# A nanobody against a phytocyanin domain

The surface covered by our starting nanobody combined exposed hydrophobic side chains on the target's strands and loops with a short helix bearing polar and acidic groups. The target was a phytocyanin domain-containing protein from Pteridaceae, possibly just one domain of it.

Target sequence: MGVMCARRMTEFWALSVLLLAMAGWSSAGGYGKMIVVGGKEHWRFGYNYSAWAEASGPFHAGDTLVFIYKPSTFNGITVNHNVYKLHSRKAYEQCSFAQSIILANTTQGDPGFHFTLTERNRPVYFACGIGEGLHCNEGLMKFYVVPR

Starting nanobody: EVQLLESGGGLVQPGGSLRLSCAASGRTSGISLMGWFRQAPGKGREFVATIGLSRGNTYYGDSVKGRFTISRDNSKNTAYLQMNSLRAEDTAVYYCAALDLSKRPEGFFLIFDYWGQGTQVTVSS

Predicted structure:
Amino acid sequence: MGVMCARRMTEFWALSVLLLAMAGWSSAGGYGKMIVVGGKEHWRFGYNYSAWAEASGPFHAGDTLVFIYKPSTFNGITVNHNVYKLHSRKAYEQCSFAQSIILANTTQGDPGFHFTLTERNRPVYFACGIGEGLHCNEGLMKFYVVPR
Amino acid sequence: EVQLLESGGGLVQPGGSLRLSCAASGRTSGISLMGWFRQAPGKGREFVATIGLSRGNTYYGDSVKGRFTISRDNSKNTAYLQMNSLRAEDTAVYYCAALDLSKRPEGFFLIFDYWGQGTQVTVSS
């Protein structure tokens, strides 16, 4: 009676340790989510990406942001987008593109520009640079993430 | 409904100046941007300038930077385009446009909701 119970408990304990190790290893596998910026709105003029980012978080290092955009013509006007990384919170708040880095030009949004978050605990500021602040300010085409 | 009325177009010599006006009337309280576009013969419509009505930020097309200045008079619901150092390539019909962000259809890019009839600017020697 005691021998059968002891073997069962030992076998159960060993299986529990193995399952925890496997679960811990899986959890340490990281956050490699593919996240479409703006969801089904994609990267367009006039959608509140700051609110979207706040609702879609938290973001993690290893996650990939996908910016979907393509040139379009409406009422004889060609509308384009790009993607910049802004250098500071002040530049982000002011939609200033001085010292910014272009991440993607107007042709790289179809089928989607992929940007993998690599640094943790530092803000990354994104904006559309079309119109030297027009799309960023008036079009609300900006957001930031702080990857965990 | 918003109506836009342009004025100030005309014939001018190279190097000259003109000032265009665009008066907005009707239900103007939702307008967030006013701006100018132009269309030269045989060309598509080109962005010239726009001004944000909330903070007064201004934005210019590359071909007009340093020569044109957009401004506004909120008490008159009017946007102005001061055009200096005019060149032959500035010859076009100039259209005033206004945008109401509350009317953004899903999936569209920059859309101006209201357009004036246009005013002709001709720069010739």

Every structure and outcome here came from a model, and none was checked at the bench. Numbering runs sequentially along each chain, without an antibody scheme.

At the outset, the binder's CDR3 lay against target F45, F74 and V79, CDR2 met the helix at L134, N137 and E138, and the framework covered I77. Each round applied swaps to the current lead, the best design up to then.

## CDR3 and the hydrophobic patch

We began with L110->P in CDR3, and predicted affinity increased. The leucine had rested on target F45 and V79. Proline lay against F74 instead, while binder I111 moved from F74 to F45 and V79, and binder L101 reached target G46. Proline restricts the backbone and may have helped seat the loop on this nonpolar patch. This became the current lead.

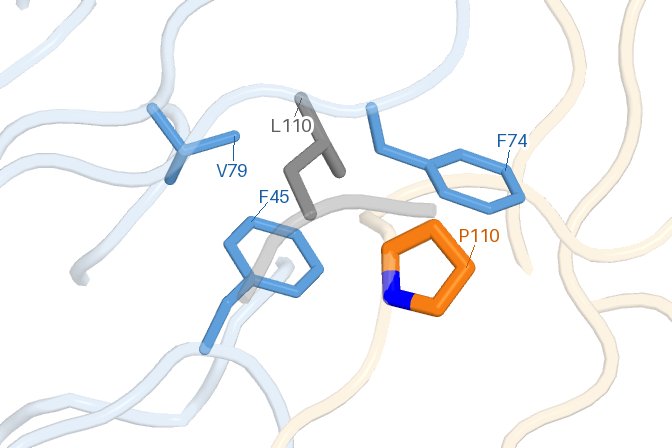
L110->P beside target F45, F74 and V79, with the old side chain gray, the new one orange and target residues blue. Only one of the repeated predictions is pictured each time, with dashes for its possible hydrogen bonds; a bond that most other predictions lack is treated as absent in the text.

Round two, E106->P/F108->S/F109->G, gave a better predicted binder. Binder E106 had formed a salt bridge with target K40 but also sat near the like-charged E41, which proline only grazed. Both phenylalanines had touched target R44, F108 only lightly, and their replacements made no lasting contact. Relief of repulsion or a better loop shape might explain the gain. All three swaps were kept.

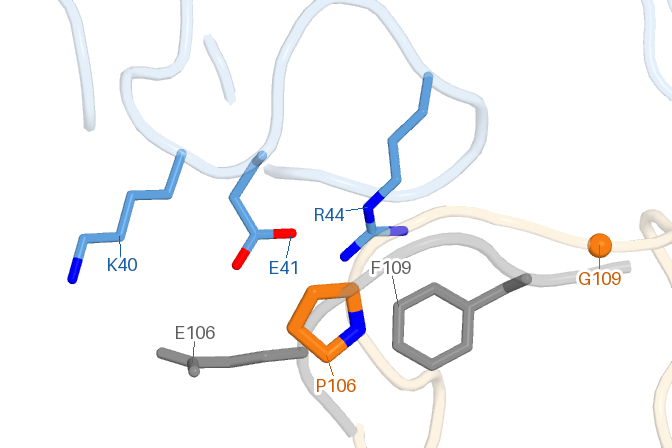
E106->P and F109->G with target K40, E41 and R44.

## The helix and the neighboring loops

Next came Y59->M/G107->S/S108->T, which the calculation strongly disfavored. The model could no longer place the binder reliably. In CDR2, Y59 had covered target G133, L134 and E138 and hydrogen-bonded to N137 and E138, using a ring and hydroxyl that methionine lacks. The CDR3 positions had no steady contacts, though they could have mattered for loop shape.

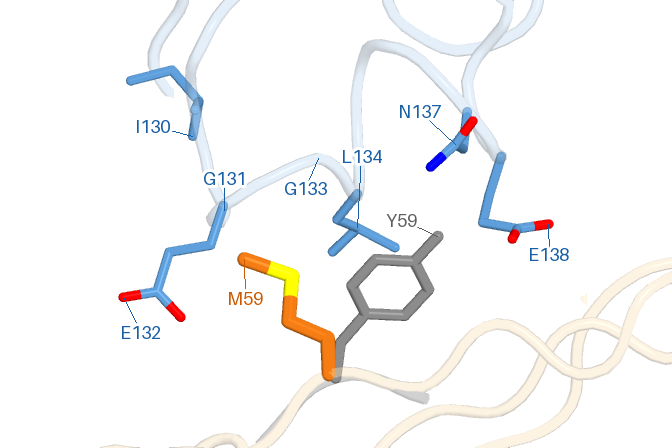
Y59->M overlaid on the earlier pose, near target G133, L134, N137 and E138.

With T50->F/L99->P/P105->G, predicted affinity decreased. Binder T50 lost its contact with target L134, and binder L99 its contact with F45, while G105 merely brushed target E41 and R44. Binder L101 shifted from target L140 to F45, apparently too little to compensate.

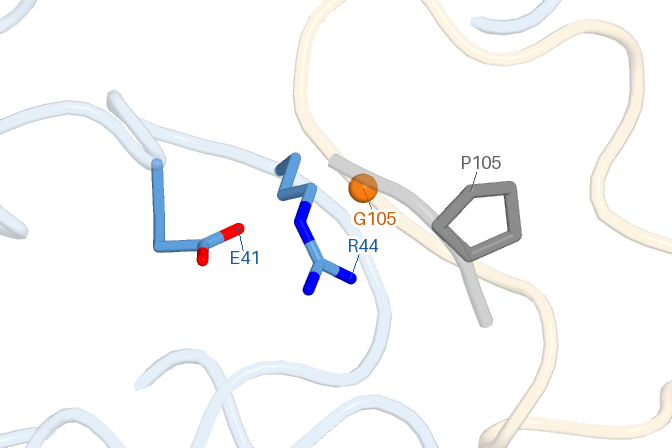
P105->G with target E41 and R44.

The combination S32->V/G52->R/P110->E was a much poorer predicted binder, with no dependable docking arrangement. Binder S32 and G52 had lain at the edge of target E138, perhaps with little room to grow. Glutamate at 110 also put a charge where proline had met target F74.

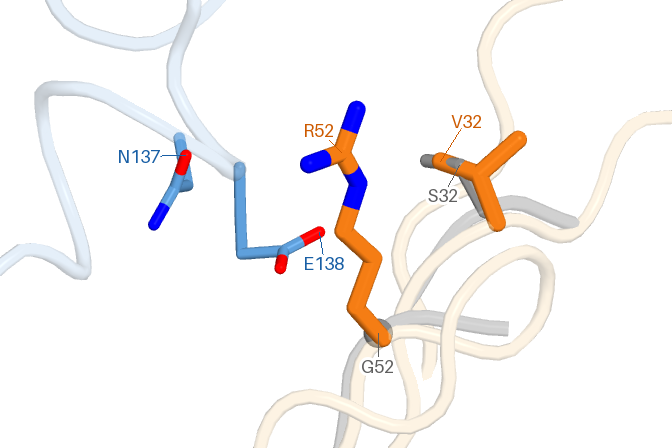
G52->R and S32->V overlaid on the earlier pose, near target N137 and E138.

For L33->I/Y59->S/G107->I, predicted affinity fell sharply, and the pose became uncertain. In CDR1, L33 had spanned target F45, L134 and E138, a fit that isoleucine's different branching might spoil. Serine could hardly cover the helix as Y59 had, and G107 again acquired a side chain.

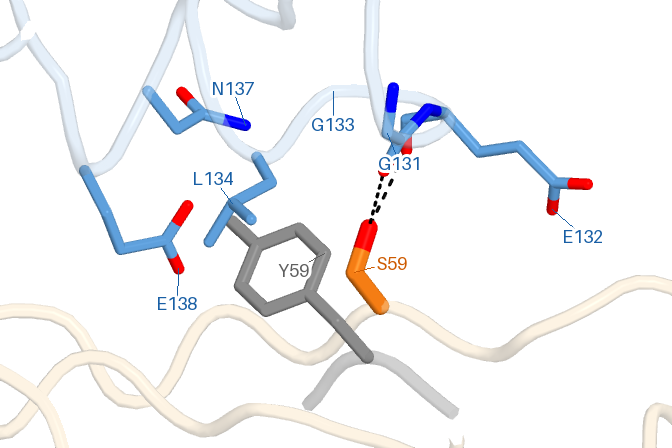
Y59->S with target G133, L134, N137 and E138.

## Around target R44, F45 and E138

The calculation disfavored R104->L/P105->K/S108->Y. Leucine removed a positive charge near target R44 and settled on F45, tyrosine reached target S72, and lysine skimmed R44. However, binder L99 left F45, and binder L101 exchanged target G46 and L140 for F45. The new packing seemingly came at the expense of the old.

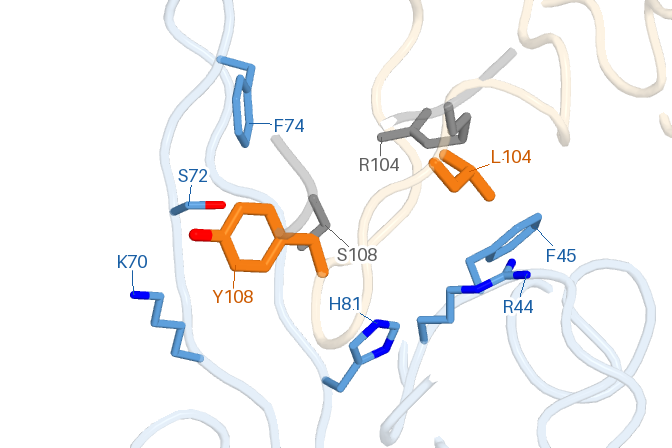
S108->Y and R104->L near target R44, F45 and S72, with the old binder overlaid on the new pose.

Round eight tried G52->F/L101->A/R104->Q and yielded a far poorer predicted binder. No trustworthy pose emerged. Alanine shortened a side chain that had touched target G46 and L140, and phenylalanine added bulk near E138. Either might have outweighed removing the charge beside target R44.

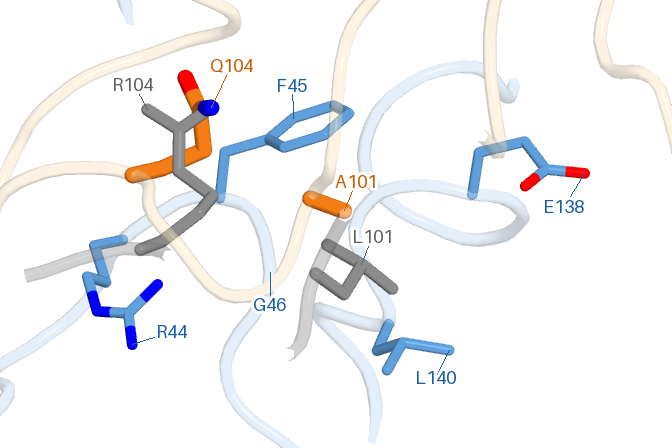
L101->A and R104->Q with target R44, G46 and L140.

Predicted affinity dropped steeply with R55->G/N57->G/S108->G. Binder position 55 lost light contacts with target E93 and N137, while G57 gained a backbone hydrogen bond to E138 and G108 grazed R44. These contacts hardly explain the drop; three added glycines may have made the loops too flexible.

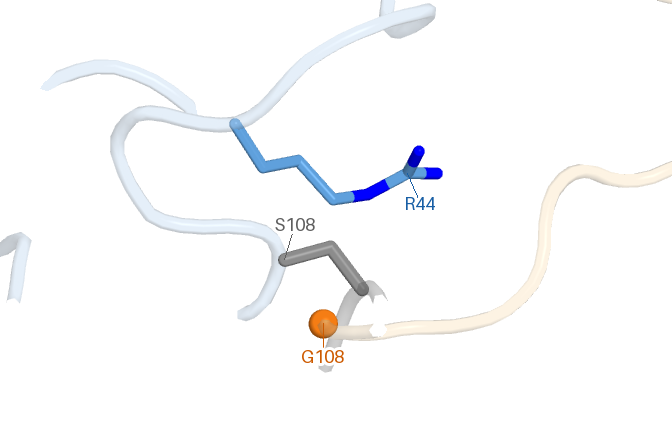
S108->G with target R44.

We then tested N57->K/Y59->M/I111->H, which was heavily disfavored by the calculation. The binder's placement was unresolved. Lysine might have complemented target E138, which N57 had lightly touched, but the tyrosine's helix contacts were at stake again, and a more polar histidine replaced the isoleucine on target F45.

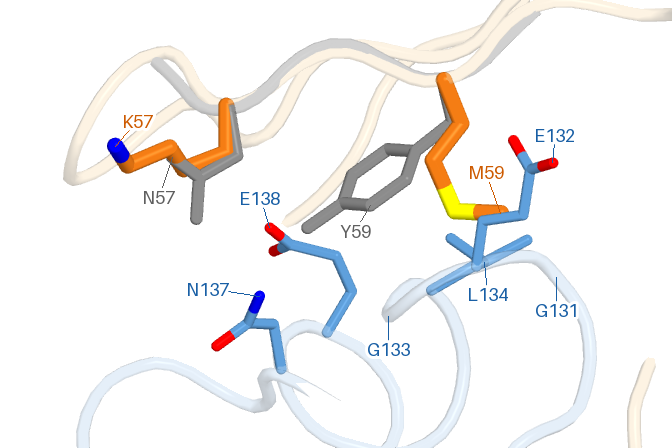
Y59->M and N57->K overlaid on the earlier pose, near target L134, N137 and E138.

## CDR2 along the helix

With S32->A/R55->K/N57->T, predicted affinity increased greatly. The old residues had only skirted the target. Now the pose shifted, and the backbone of binder S54, K55, G56 and T57 hydrogen-bonded to target E138, plausibly giving its carboxylate a cradle of amide groups. T57 added a side-chain hydrogen bond to E138 and packed against L134, while K55 bonded to the backbone of target N137. Binder A32 lightly touched target F45.

Binder Y59 moved toward target G131, giving up its hydrogen bond to E138, so that bond was evidently dispensable in this pose. The swaps shared the credit, and all three entered the current lead.

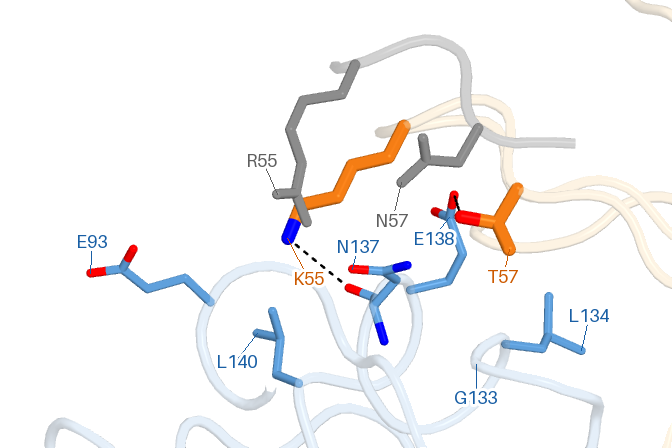
N57->T and R55->K with target L134, N137 and E138.

## CDR3 between the target's loops and strands

L53->V/L101->E/F112->H made a much poorer predicted binder. Binder positions 53 and 112 kept their faint contacts with target E138 and F74, respectively. Glutamate, however, abandoned the leucine's place on target F45, as might be expected of a charge facing an aromatic ring. Binder G107 also lost its backbone bond to target K70, and framework R45 left target N75 and I77.

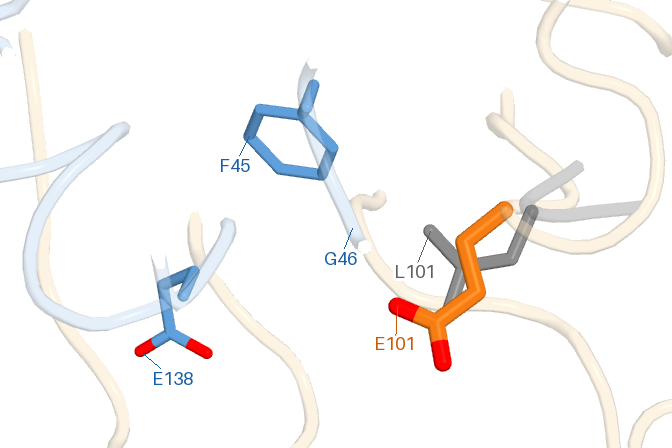
L101->E with target F45, G46 and E138.

The calculation strongly disfavored P106->K/G107->S/S108->Y. In the current lead, P106 rested on target E41 and H42, and G107 made backbone-to-backbone hydrogen bonds with E41 and K70. Both sets of contacts vanished. Tyrosine kept the backbone bond to target H81 and added contacts with H42, Y69 and K70, but these apparently could not replace the loop's close fit.

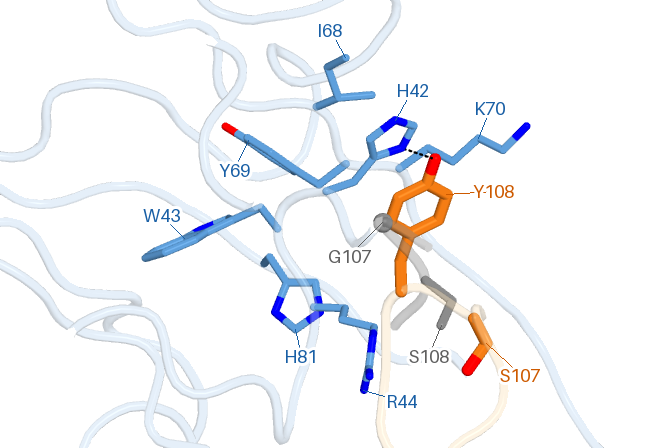
S108->Y and G107->S with target H42, Y69, K70 and H81.

On its own, G107->L caused a large decrease in predicted affinity. The backbone bonds to target E41 and K70 disappeared, and leucine found no stable partner. Farther away, binder R45 lost target N75 and I77, and binder K55 lost its bond to target N137. Glycine probably allowed a close approach or a backbone turn that side chains hinder, consistent with the earlier serine and isoleucine variants.

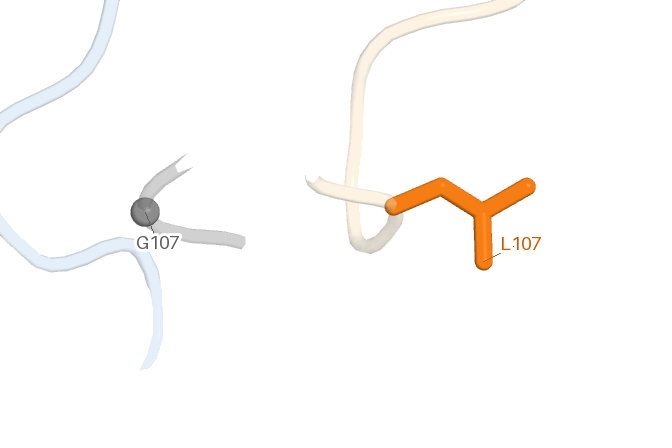
G107->L, with the old binder overlaid on the new pose and no target residue near enough to draw.

S54->E/S108->L/I111->V was also a far poorer predicted binder. Glutamate brought a negative charge toward target E138 and lost the serine's backbone bond to it. Leucine forfeited the bond to target H81, and the shorter valine retained F74 but not S72. Both CDR2 and CDR3 thus appeared to loosen.

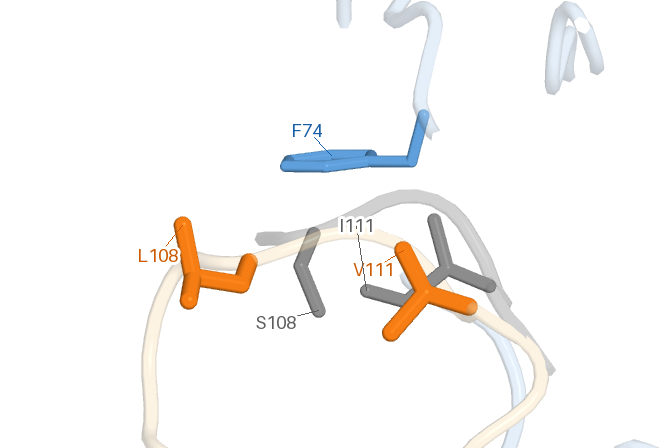
S108->L and I111->V near target F74, with the old binder overlaid on the new pose.

After L33->P/G56->A/T57->F, predicted affinity decreased sharply. The model found no convincing pose. Proline replaced the leucine bridging target F45 and the helix, alanine may have distorted the turn around target E138, and phenylalanine removed the threonine hydroxyl that had bonded to it.

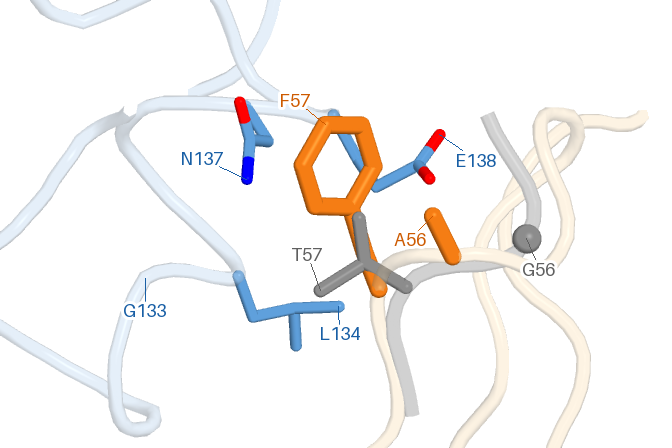
T57->F and G56->A overlaid on the earlier pose, near target L134, N137 and E138.

## The whole interface

The best design came from round eleven and carried S32->A/R55->K/N57->T/E106->P/F108->S/F109->G/L110->P. It was a far better predicted binder than the start, with a confidently modelled interface.

Final sequence: EVQLLESGGGLVQPGGSLRLSCAASGRTSGIALMGWFRQAPGKGREFVATIGLSKGTTYYGDSVKGRFTISRDNSKNTAYLQMNSLRAEDTAVYYCAALDLSKRPPGSGPIFDYWGQGTQVTVSS

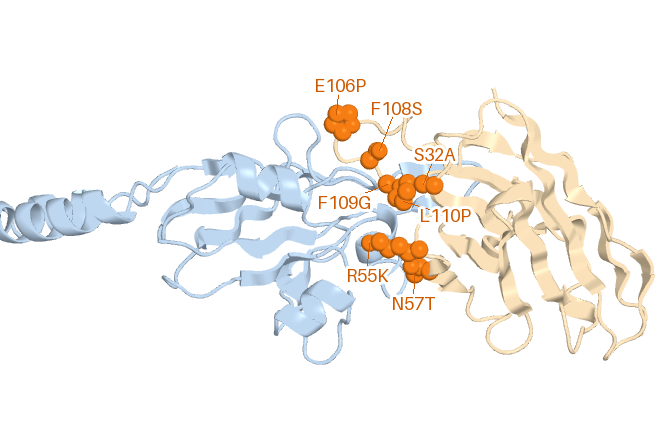
The final complex, with the target pale blue, the binder pale orange and side chains that differ from the start as orange spheres.

At the target's helix, the predictions favored a compact CDR2 turn, S54, K55, G56 and T57, presenting backbone groups and a threonine hydroxyl to target E138. Binder Y59 lay on target G131 and E132, and binder K65 paired with E132.

Around target F45, they favored nonpolar side chains at binder L33, L99, L101 and P110. Binder I111 and W115 covered target F74, while binder F37 and R45 covered I77.

In CDR3, the predictions favored proline at 106 followed by the small G107, S108 and G109, whose backbone bonded to target E41, K70, H81 and S72. The clearest thing to avoid was a bulky side chain at 107, since leucine there was tested alone. Combined swaps also argued, less directly, against charges on the aromatic patch, replacing binder Y59, and bulk or negative charge near target E138.